The site we are looking at asks a binder to do several kinds of chemistry at once. A helix and a neighbouring strand present hydrophobic side chains that need covering, with charged residues at the edges and a loop whose backbone offers hydrogen bonds. The target is a DUF3303 domain-containing protein from Sulfolobaceae, possibly just one domain of it, and our binder is an antibody Fv. All the structures and effects on binding here are computed, so treat them as plausible guesses rather than measurements.

Here is the target: MKVIVIHQWEDNQKDAVNNFFTQLIDMTKQKKLPKGMKLEKISIANDSKIAICEWDVDNLDLLMQAAKQFNISWKITPIVPQTLYEHKSFF

And here is the starting Fv: VH: EVQLVESGGGLVQPGGSLRLSCAASGFTYDYYIDHWVRKAPGKGLEWVARILSNLNNPRYADSVKGRFTISADTSKNTAYLQMNSLRAEDTAVYYCSRERFGSNEGLQYWGQGTLVTVSS VL: DIQMTQSPSSLSASVGDRVTITCRASQDINAFLAWYQEKPGKAPKLLIYSATTLKSGVPSRFSGSRSGTDFTLTISSLQPEDFATYYCQQDFSTPFTFGQGTKVEIK

This is the structural model for those sequences.
Amino acid sequence: MKVIVIHQWEDNQKDAVNNFFTQLIDMTKQKKLPKGMKLEKISIANDSKIAICEWDVDNLDLLMQAAKQFNISWKITPIVPQTLYEHKSFF
Amino acid sequence: EVQLVESGGGLVQPGGSLRLSCAASGFTYDYYIDHWVRKAPGKGLEWVARILSNLNNPRYADSVKGRFTISADTSKNTAYLQMNSLRAEDTAVYYCSRERFGSNEGLQYWGQGTLVTVSS
Amino acid sequence: DIQMTQSPSSLSASVGDRVTITCRASQDINAFLAWYQEKPGKAPKLLIYSATTLKSGVPSRFSGSRSGTDFTLTISSLQPEDFATYYCQQDFSTPFTFGQGTKVEIK
Repeated sequence: MKVIVIHQWEDNQKDAVNNFFTQLIDMTKQKKLPKGMKLEKISIANDSKIAICEWDVDNLDLLMQAAKQFNISWKITPIVPQTLYEHKSFF
Repeated sequence: EVQLVESGGGLVQPGGSLRLSCAASGFTYDYYIDHWVRKAPGKGLEWVARILSNLNNPRYADSVKGRFTISADTSKNTAYLQMNSLRAEDTAVYYCSRERFGSNEGLQYWGQGTLVTVSS
Repeated sequence: DIQMTQSPSSLSASVGDRVTITCRASQDINAFLAWYQEKPGKAPKLLIYSATTLKSGVPSRFSGSRSGTDFTLTISSLQPEDFATYYCQQDFSTPFTFGQGTKVEIK
């Protein structure tokens, strides 16, 4: 199932957020993410202090367990999106 | 100053229904995991249910599955436990507890508890 | 479901004693274990989370340890306010089961 996670932080949390994303990217490249979890994309807007992670997970419990392991101190918002429109490009 | 206040406990006959409420105040996060935990007389703590409030994703203990429904109203900052087909073994003090999504800091916040008595 | 086997079910101790309570998980739960203190008429109080991390404001005489699926709560020098019932809880996967509890009584 597709899940979007929105990260929002304050200025005093910037170093912790950077360490988290560095670690998460490293785990993904080393194929060390828990079974049933796939990180599809990370988009970051540093000026707005927002990042968006796109996940494909077998169930929400796996995402909850993973989030607990990192013990995230900033606001995170999990969303199960419904596609309203998607432009598909041919060629 | 964070606070959780349970309400809705009381005396009910076997087979009856009761709805518990957990009113929250003072929390700075919009997305929570709300839990119900109970303590029956002469017994230990039992985890009953939890919900990821913004996703309406409930989970239950086997002892209450199919009879109890956990829900949340984020606009009222309140969680609910609808208890149907009540049994004598459901007699307990019911506590609500809250944690934020993404933390691994245990159940830090607890209400005072509300007593549910199921008796003829 | 993950079973949490807590021991002993009760113990008697004197002020100043070292008290040890153990909890065993029926399967691997990583470090997702918390310890709670309960006193009559009061809500449970979190002591330790993530197996070993002391909650802010909890006295340093409380400590937690982990060896595989075996977890220990230690009170290094028992105080009068520590006479209570103690519970472990796994928060790894639902249902988030508690141990049976350990009642610590004054000798």

Numbering is sequential along each chain, not by an antibody scheme. Binder residues are marked VH or VL, and unmarked residues are the target's. Each round edits the best design so far, which we call the parent sequence.

## Round 1: VH 103 and VL 92

We begin with VH S103→W and VL F92→N. The serine, in CDR-H3, only grazes K68, N71 and I72. The phenylalanine, in CDR-L3, rests against Q65 and hydrogen-bonds to it through its backbone.

The pair scores far below the parent sequence, and the Fv can no longer be placed reliably on the target. Tryptophan may crowd the loop, or the aromatic packing may be missed; we cannot tell which.

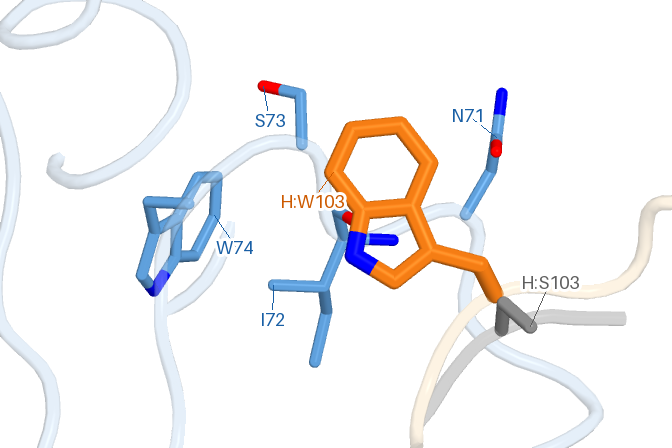
VH S103→W, with the old side chain in gray, the new one in orange, and target N71, I72, S73 and W74 in blue. Throughout, dashed lines are the polar contacts of just the one model drawn; the text follows the consensus of the predictions, so the two can differ.

## Round 2: VH 30 and VH 103

Next come VH D30→A and VH S103→D. The aspartate, in CDR-H1, packs against K75 and forms a salt bridge with it, while the serine skims the target loop.

This is predicted to be strongly deleterious, again with no trustworthy complex. Losing a salt bridge and burying a new charge are both possible causes.

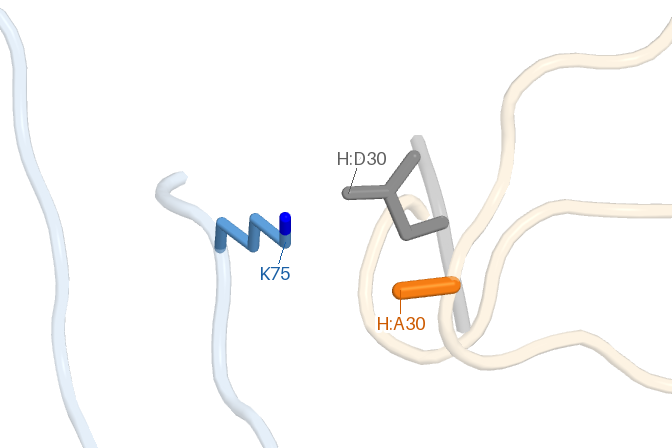
VH D30→A beside target K75.

## Round 3: VH 55 and VH 100

Now take VH L55→F with VH R100→F. The leucine, in CDR-H2, covers L60, P78, I79 and V80. The arginine, in CDR-H3, lies against S73 and hydrogen-bonds to the I72 backbone.

By the score, the result is far inferior, so we keep the starting design. The complex is too uncertain to read, though a phenylalanine side chain could not supply the arginine's hydrogen bond.

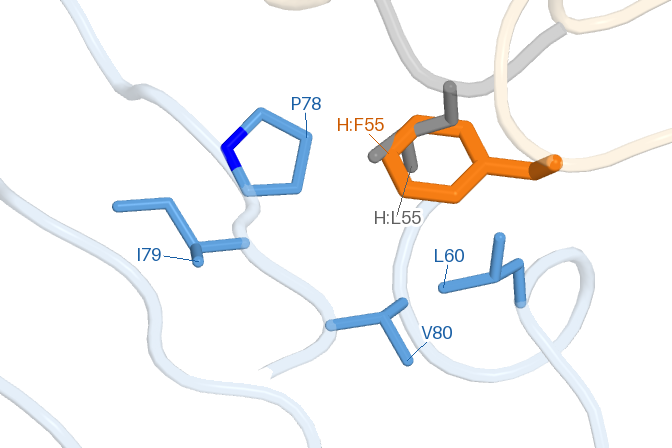
VH L55→F with target L60, P78, I79 and V80.

## Round 4: VH 31

VH Y31→T replaces a CDR-H1 tyrosine that leans on T77 in the target strand.

The edit is predicted to be beneficial, and it joins the parent sequence. Threonine meets P78 instead. A compact, branched side chain probably fits beside this strand more comfortably than a large ring.

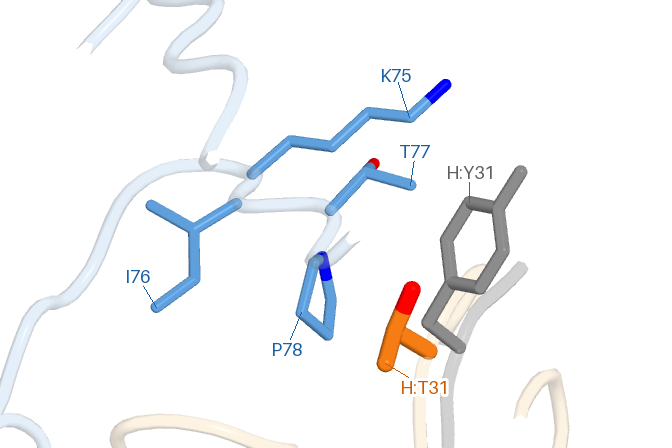
VH Y31→T along target K75, I76, T77 and P78.

## Round 5: VH 55

VH L55→W enlarges the leucine that now touches L60, P78 and V80.

This design scores below the parent sequence. Tryptophan contacts P78, I79 and V80 and hydrogen-bonds to the P78 backbone, but it leaves L60, and VH N54 loses its own bond to that backbone. The new hydrogen bond therefore looks like a trade rather than a gain.

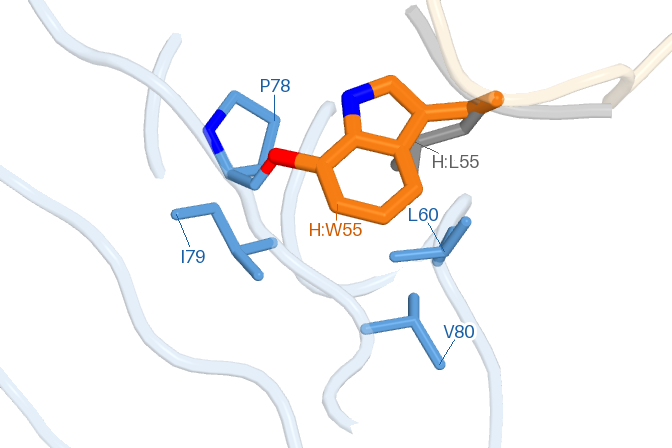
VH L55→W among target L60, P78, I79 and V80.

## Round 6: VH 55 and VL 93

Here VH L55→W comes with VL S93→D. The leucine sits on that same hydrophobic patch, and the CDR-L3 serine just brushes Q65.

The combination is inferior by the score. Tryptophan now reaches V3, L60, L63, P78 and V80, and again bonds to the P78 backbone while VH N54 lets go. The aspartate stays marginal at Q65. Touching more residues apparently does not guarantee a better fit.

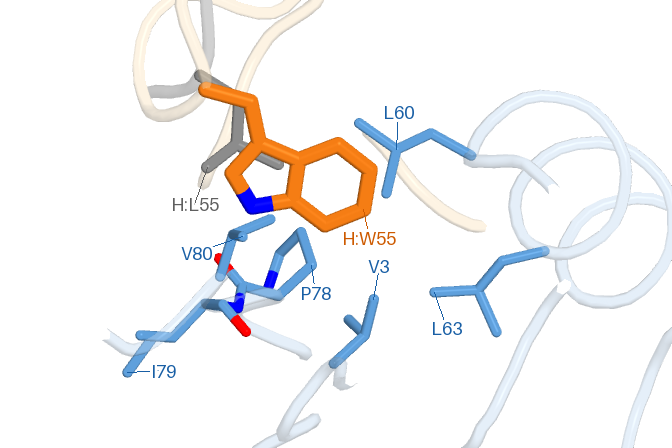
VH L55→W with target V3, L60, L63, P78, I79 and V80.

## Round 7: VH 31

VH T31→F puts a ring in place of the threonine resting on P78.

The prediction is that this is deleterious. Phenylalanine touches both T77 and P78, and the neighbours adjust: VH L52 gains L60 and VL F96 gains M64, while VH R50 loses M64 and VH N54 loses its bond to P78. Tyrosine also trails threonine here, which suggests that the difficulty is aromatic bulk.

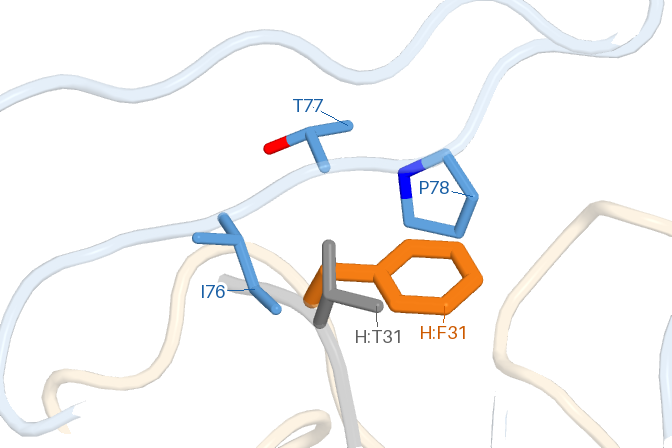
VH T31→F beside target I76, T77 and P78.

## Round 8: VH 52

VH L52→V shortens a CDR-H2 leucine that packs against M64 on the helix.

Valine scores below leucine. It still reaches M64, but VH L55 loses contact with V80. Perhaps the shorter, beta-branched side chain shifts how the loop sits.

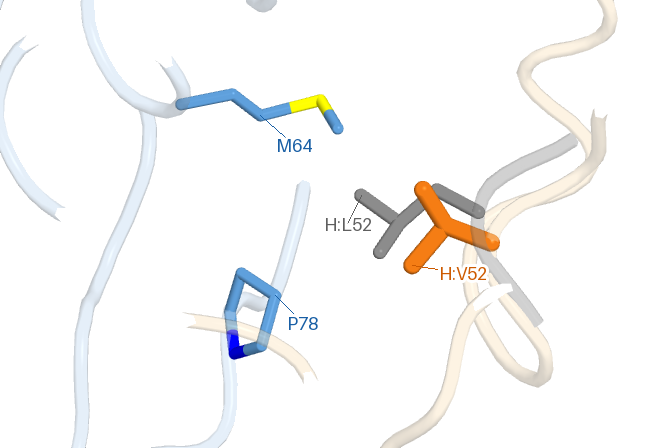
VH L52→V near target M64 and P78.

## Round 9: VH 59 and VL 94

VH R59→W and VL T94→V both lie near D61. The CDR-H2 arginine forms a salt bridge with it, and the CDR-L3 threonine makes only glancing contact.

Together they score above the parent sequence, and both are carried forward. Tryptophan packs against D61, valine has no consistent target contact, and VH N57 gains a hydrogen bond to D61. With VH R50 already pairing with that charge, a second arginine may be worth less than a broad packing surface. Still, we cannot credit either edit alone.

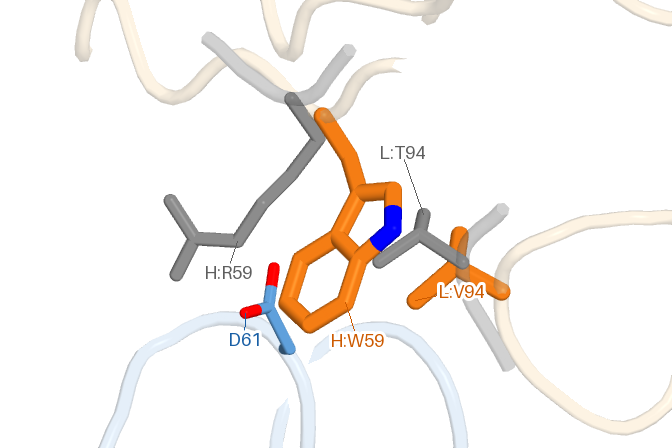
VH R59→W and VL T94→V around target D61.

## Round 10: VH 30 and VH 102

Consider VH D30→S with VH G102→S. The aspartate pairs with K75, and the CDR-H3 glycine bonds to I72, backbone to backbone.

These edits are predicted to be strongly deleterious. VH S102 keeps that bond, adds another to the I72 backbone and packs against I72 and I76, while VH R100 gains a bond to the S73 backbone. But VH S30 touches K75 without a salt bridge, and the bonds from VH N57 to D61 and VL F92 to Q65 disappear. The lost charge, or strain from replacing glycine, could outweigh the local gains.

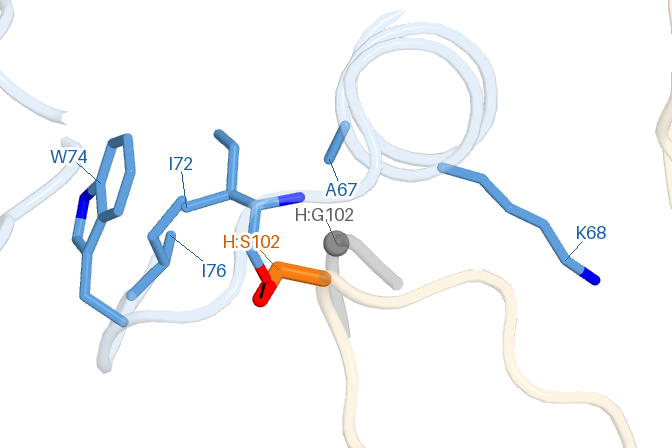
VH G102→S with target A67, K68, I72, W74 and I76.

## Round 11: VH 55 and VL 32

This round combines VH L55→F and VL F32→Y. The leucine covers L60, P78 and V80, and the CDR-L1 phenylalanine lies against K68 and Q69.

The variant is inferior by the score. Both replacements keep the same partners, so the contacts do not explain the drop.

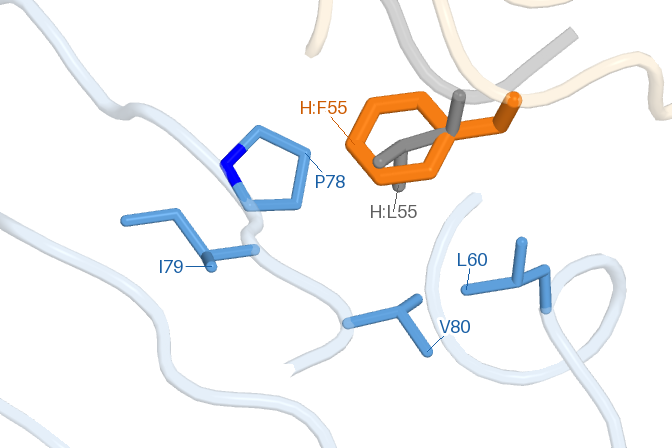
VH L55→F facing target L60, P78, I79 and V80.

## Round 12: VH 52 and VH 104

We turn to VH L52→F and VH N104→I. The leucine touches M64. The asparagine, in CDR-H3, packs against K68 and N71, with its backbone hydrogen-bonded to N71.

This design scores far below the parent sequence. Phenylalanine adds L60, and isoleucine keeps the packing but loses the bond. VH L55 gains I79 and VL V94 gains D61, yet VH R50 leaves M64, and D61 loses both its bond from VH N57 and its packing with VH W59. Crowding near the helix, the missing loop bond, or both may be responsible.

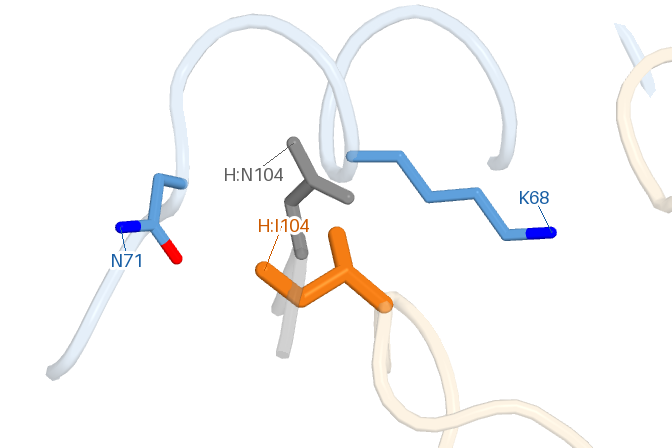
VH N104→I beside target K68 and N71.

## Round 13: VH 57

VH N57→D changes a CDR-H2 asparagine that touches L60 and hydrogen-bonds to D61.

The edit is predicted to be deleterious. Contact with L60 survives, and VH L55 picks up I79, but the bond to D61 is gone. The likely reason is that a donor has become a negative charge beside another negative charge.

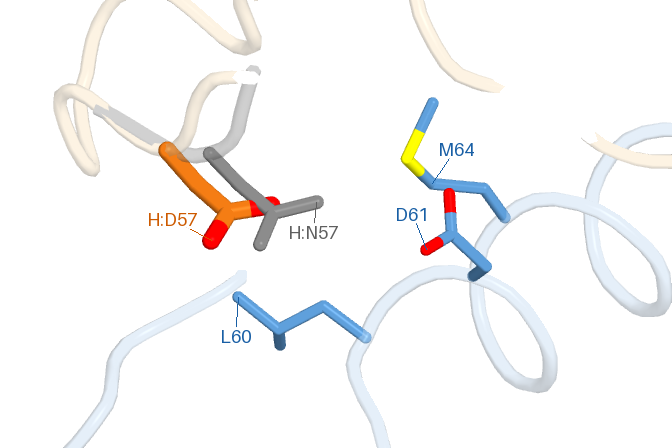
VH N57→D with target L60, D61 and M64.

## Round 14: VH 50

VH R50→K exchanges one positive residue for another in CDR-H2. The arginine forms a salt bridge with D61 and lies against M64.

Lysine is far inferior by the score. It hardly reaches M64, the salt bridge vanishes, and VH N57 loses its bond to D61 too. Charge alone seems insufficient; arginine's reach and flat guanidinium group probably let it serve both partners.

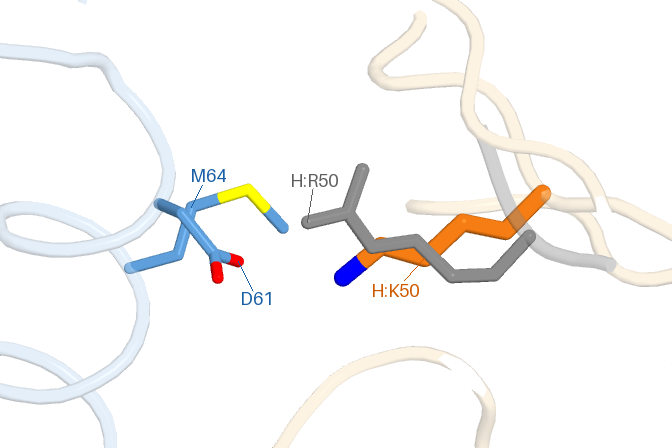
VH R50→K near target D61 and M64.

## Round 15: VH 31

VH T31→F returns, now in a parent sequence carrying VH W59 and VL V94. The threonine still rests on P78.

This time it scores far below the parent sequence. The ring again spans T77 and P78, while VH N57 loses its bond to D61 and VH N104 loses K68. As before, bulk here appears to unsettle contacts elsewhere.

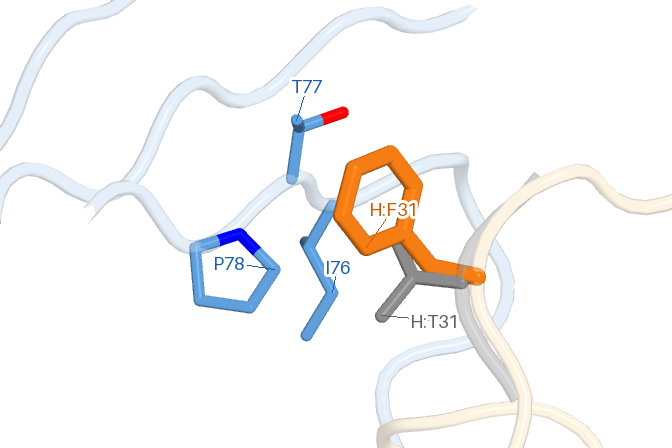
VH T31→F alongside target I76, T77 and P78.

## What the target wants

The best design carries VH Y31→T, VH R59→W and VL T94→V. It scores far above the start, and its interface is predicted with confidence.

Here is its sequence: VH: EVQLVESGGGLVQPGGSLRLSCAASGFTYDTYIDHWVRKAPGKGLEWVARILSNLNNPWYADSVKGRFTISADTSKNTAYLQMNSLRAEDTAVYYCSRERFGSNEGLQYWGQGTLVTVSS VL: DIQMTQSPSSLSASVGDRVTITCRASQDINAFLAWYQEKPGKAPKLLIYSATTLKSGVPSRFSGSRSGTDFTLTISSLQPEDFATYYCQQDFSVPFTFGQGTKVEIK

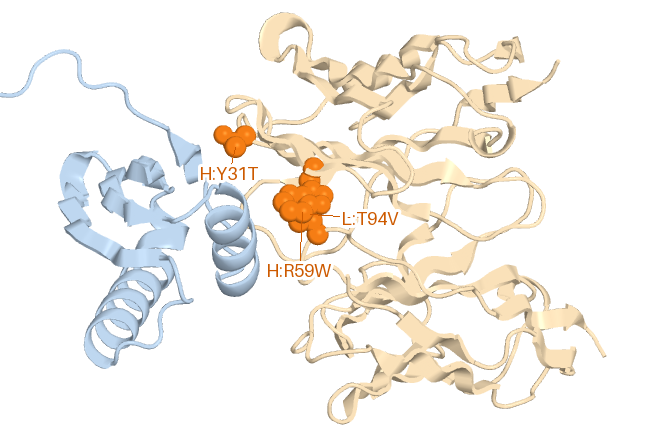
The whole final complex, with the target in pale blue, the binder in pale orange, and side chains that differ from the start as orange spheres.

So what do the predictions favor? Around D61, they favor arginine at VH 50 and a neutral hydrogen-bond donor at VH 57, with tryptophan at VH 59 supported only in combination with VL V94. On the hydrophobic face, they favor moderate size: leucine at VH 52 against M64, leucine at VH 55 over L60, P78 and V80, and threonine at VH 31 beside P78. VH I33 also covers M64, and VH F101 spans helix and strand, though neither is tested by an edit.

Along the target loop, the modelled interface relies on hydrogen bonds from VH R100, VH G102 and VH N104. At the edges, VH D30 pairs with K75, while VL F32, VL D91 and VL F92 meet the helix around Q65, K68 and Q69. Edits in these regions come only in pairs, so individual preferences are less certain.

The predictions argue against aromatic rings at VH 31 or VH 55, valine at VH 52, an acid at VH 57 and lysine at VH 50. They also counsel caution in CDR-H3, where every round with an edit scores far below its parent sequence. Above all, they favor side chains that fit while preserving the polar contacts around them, even when a larger residue would touch more of the target.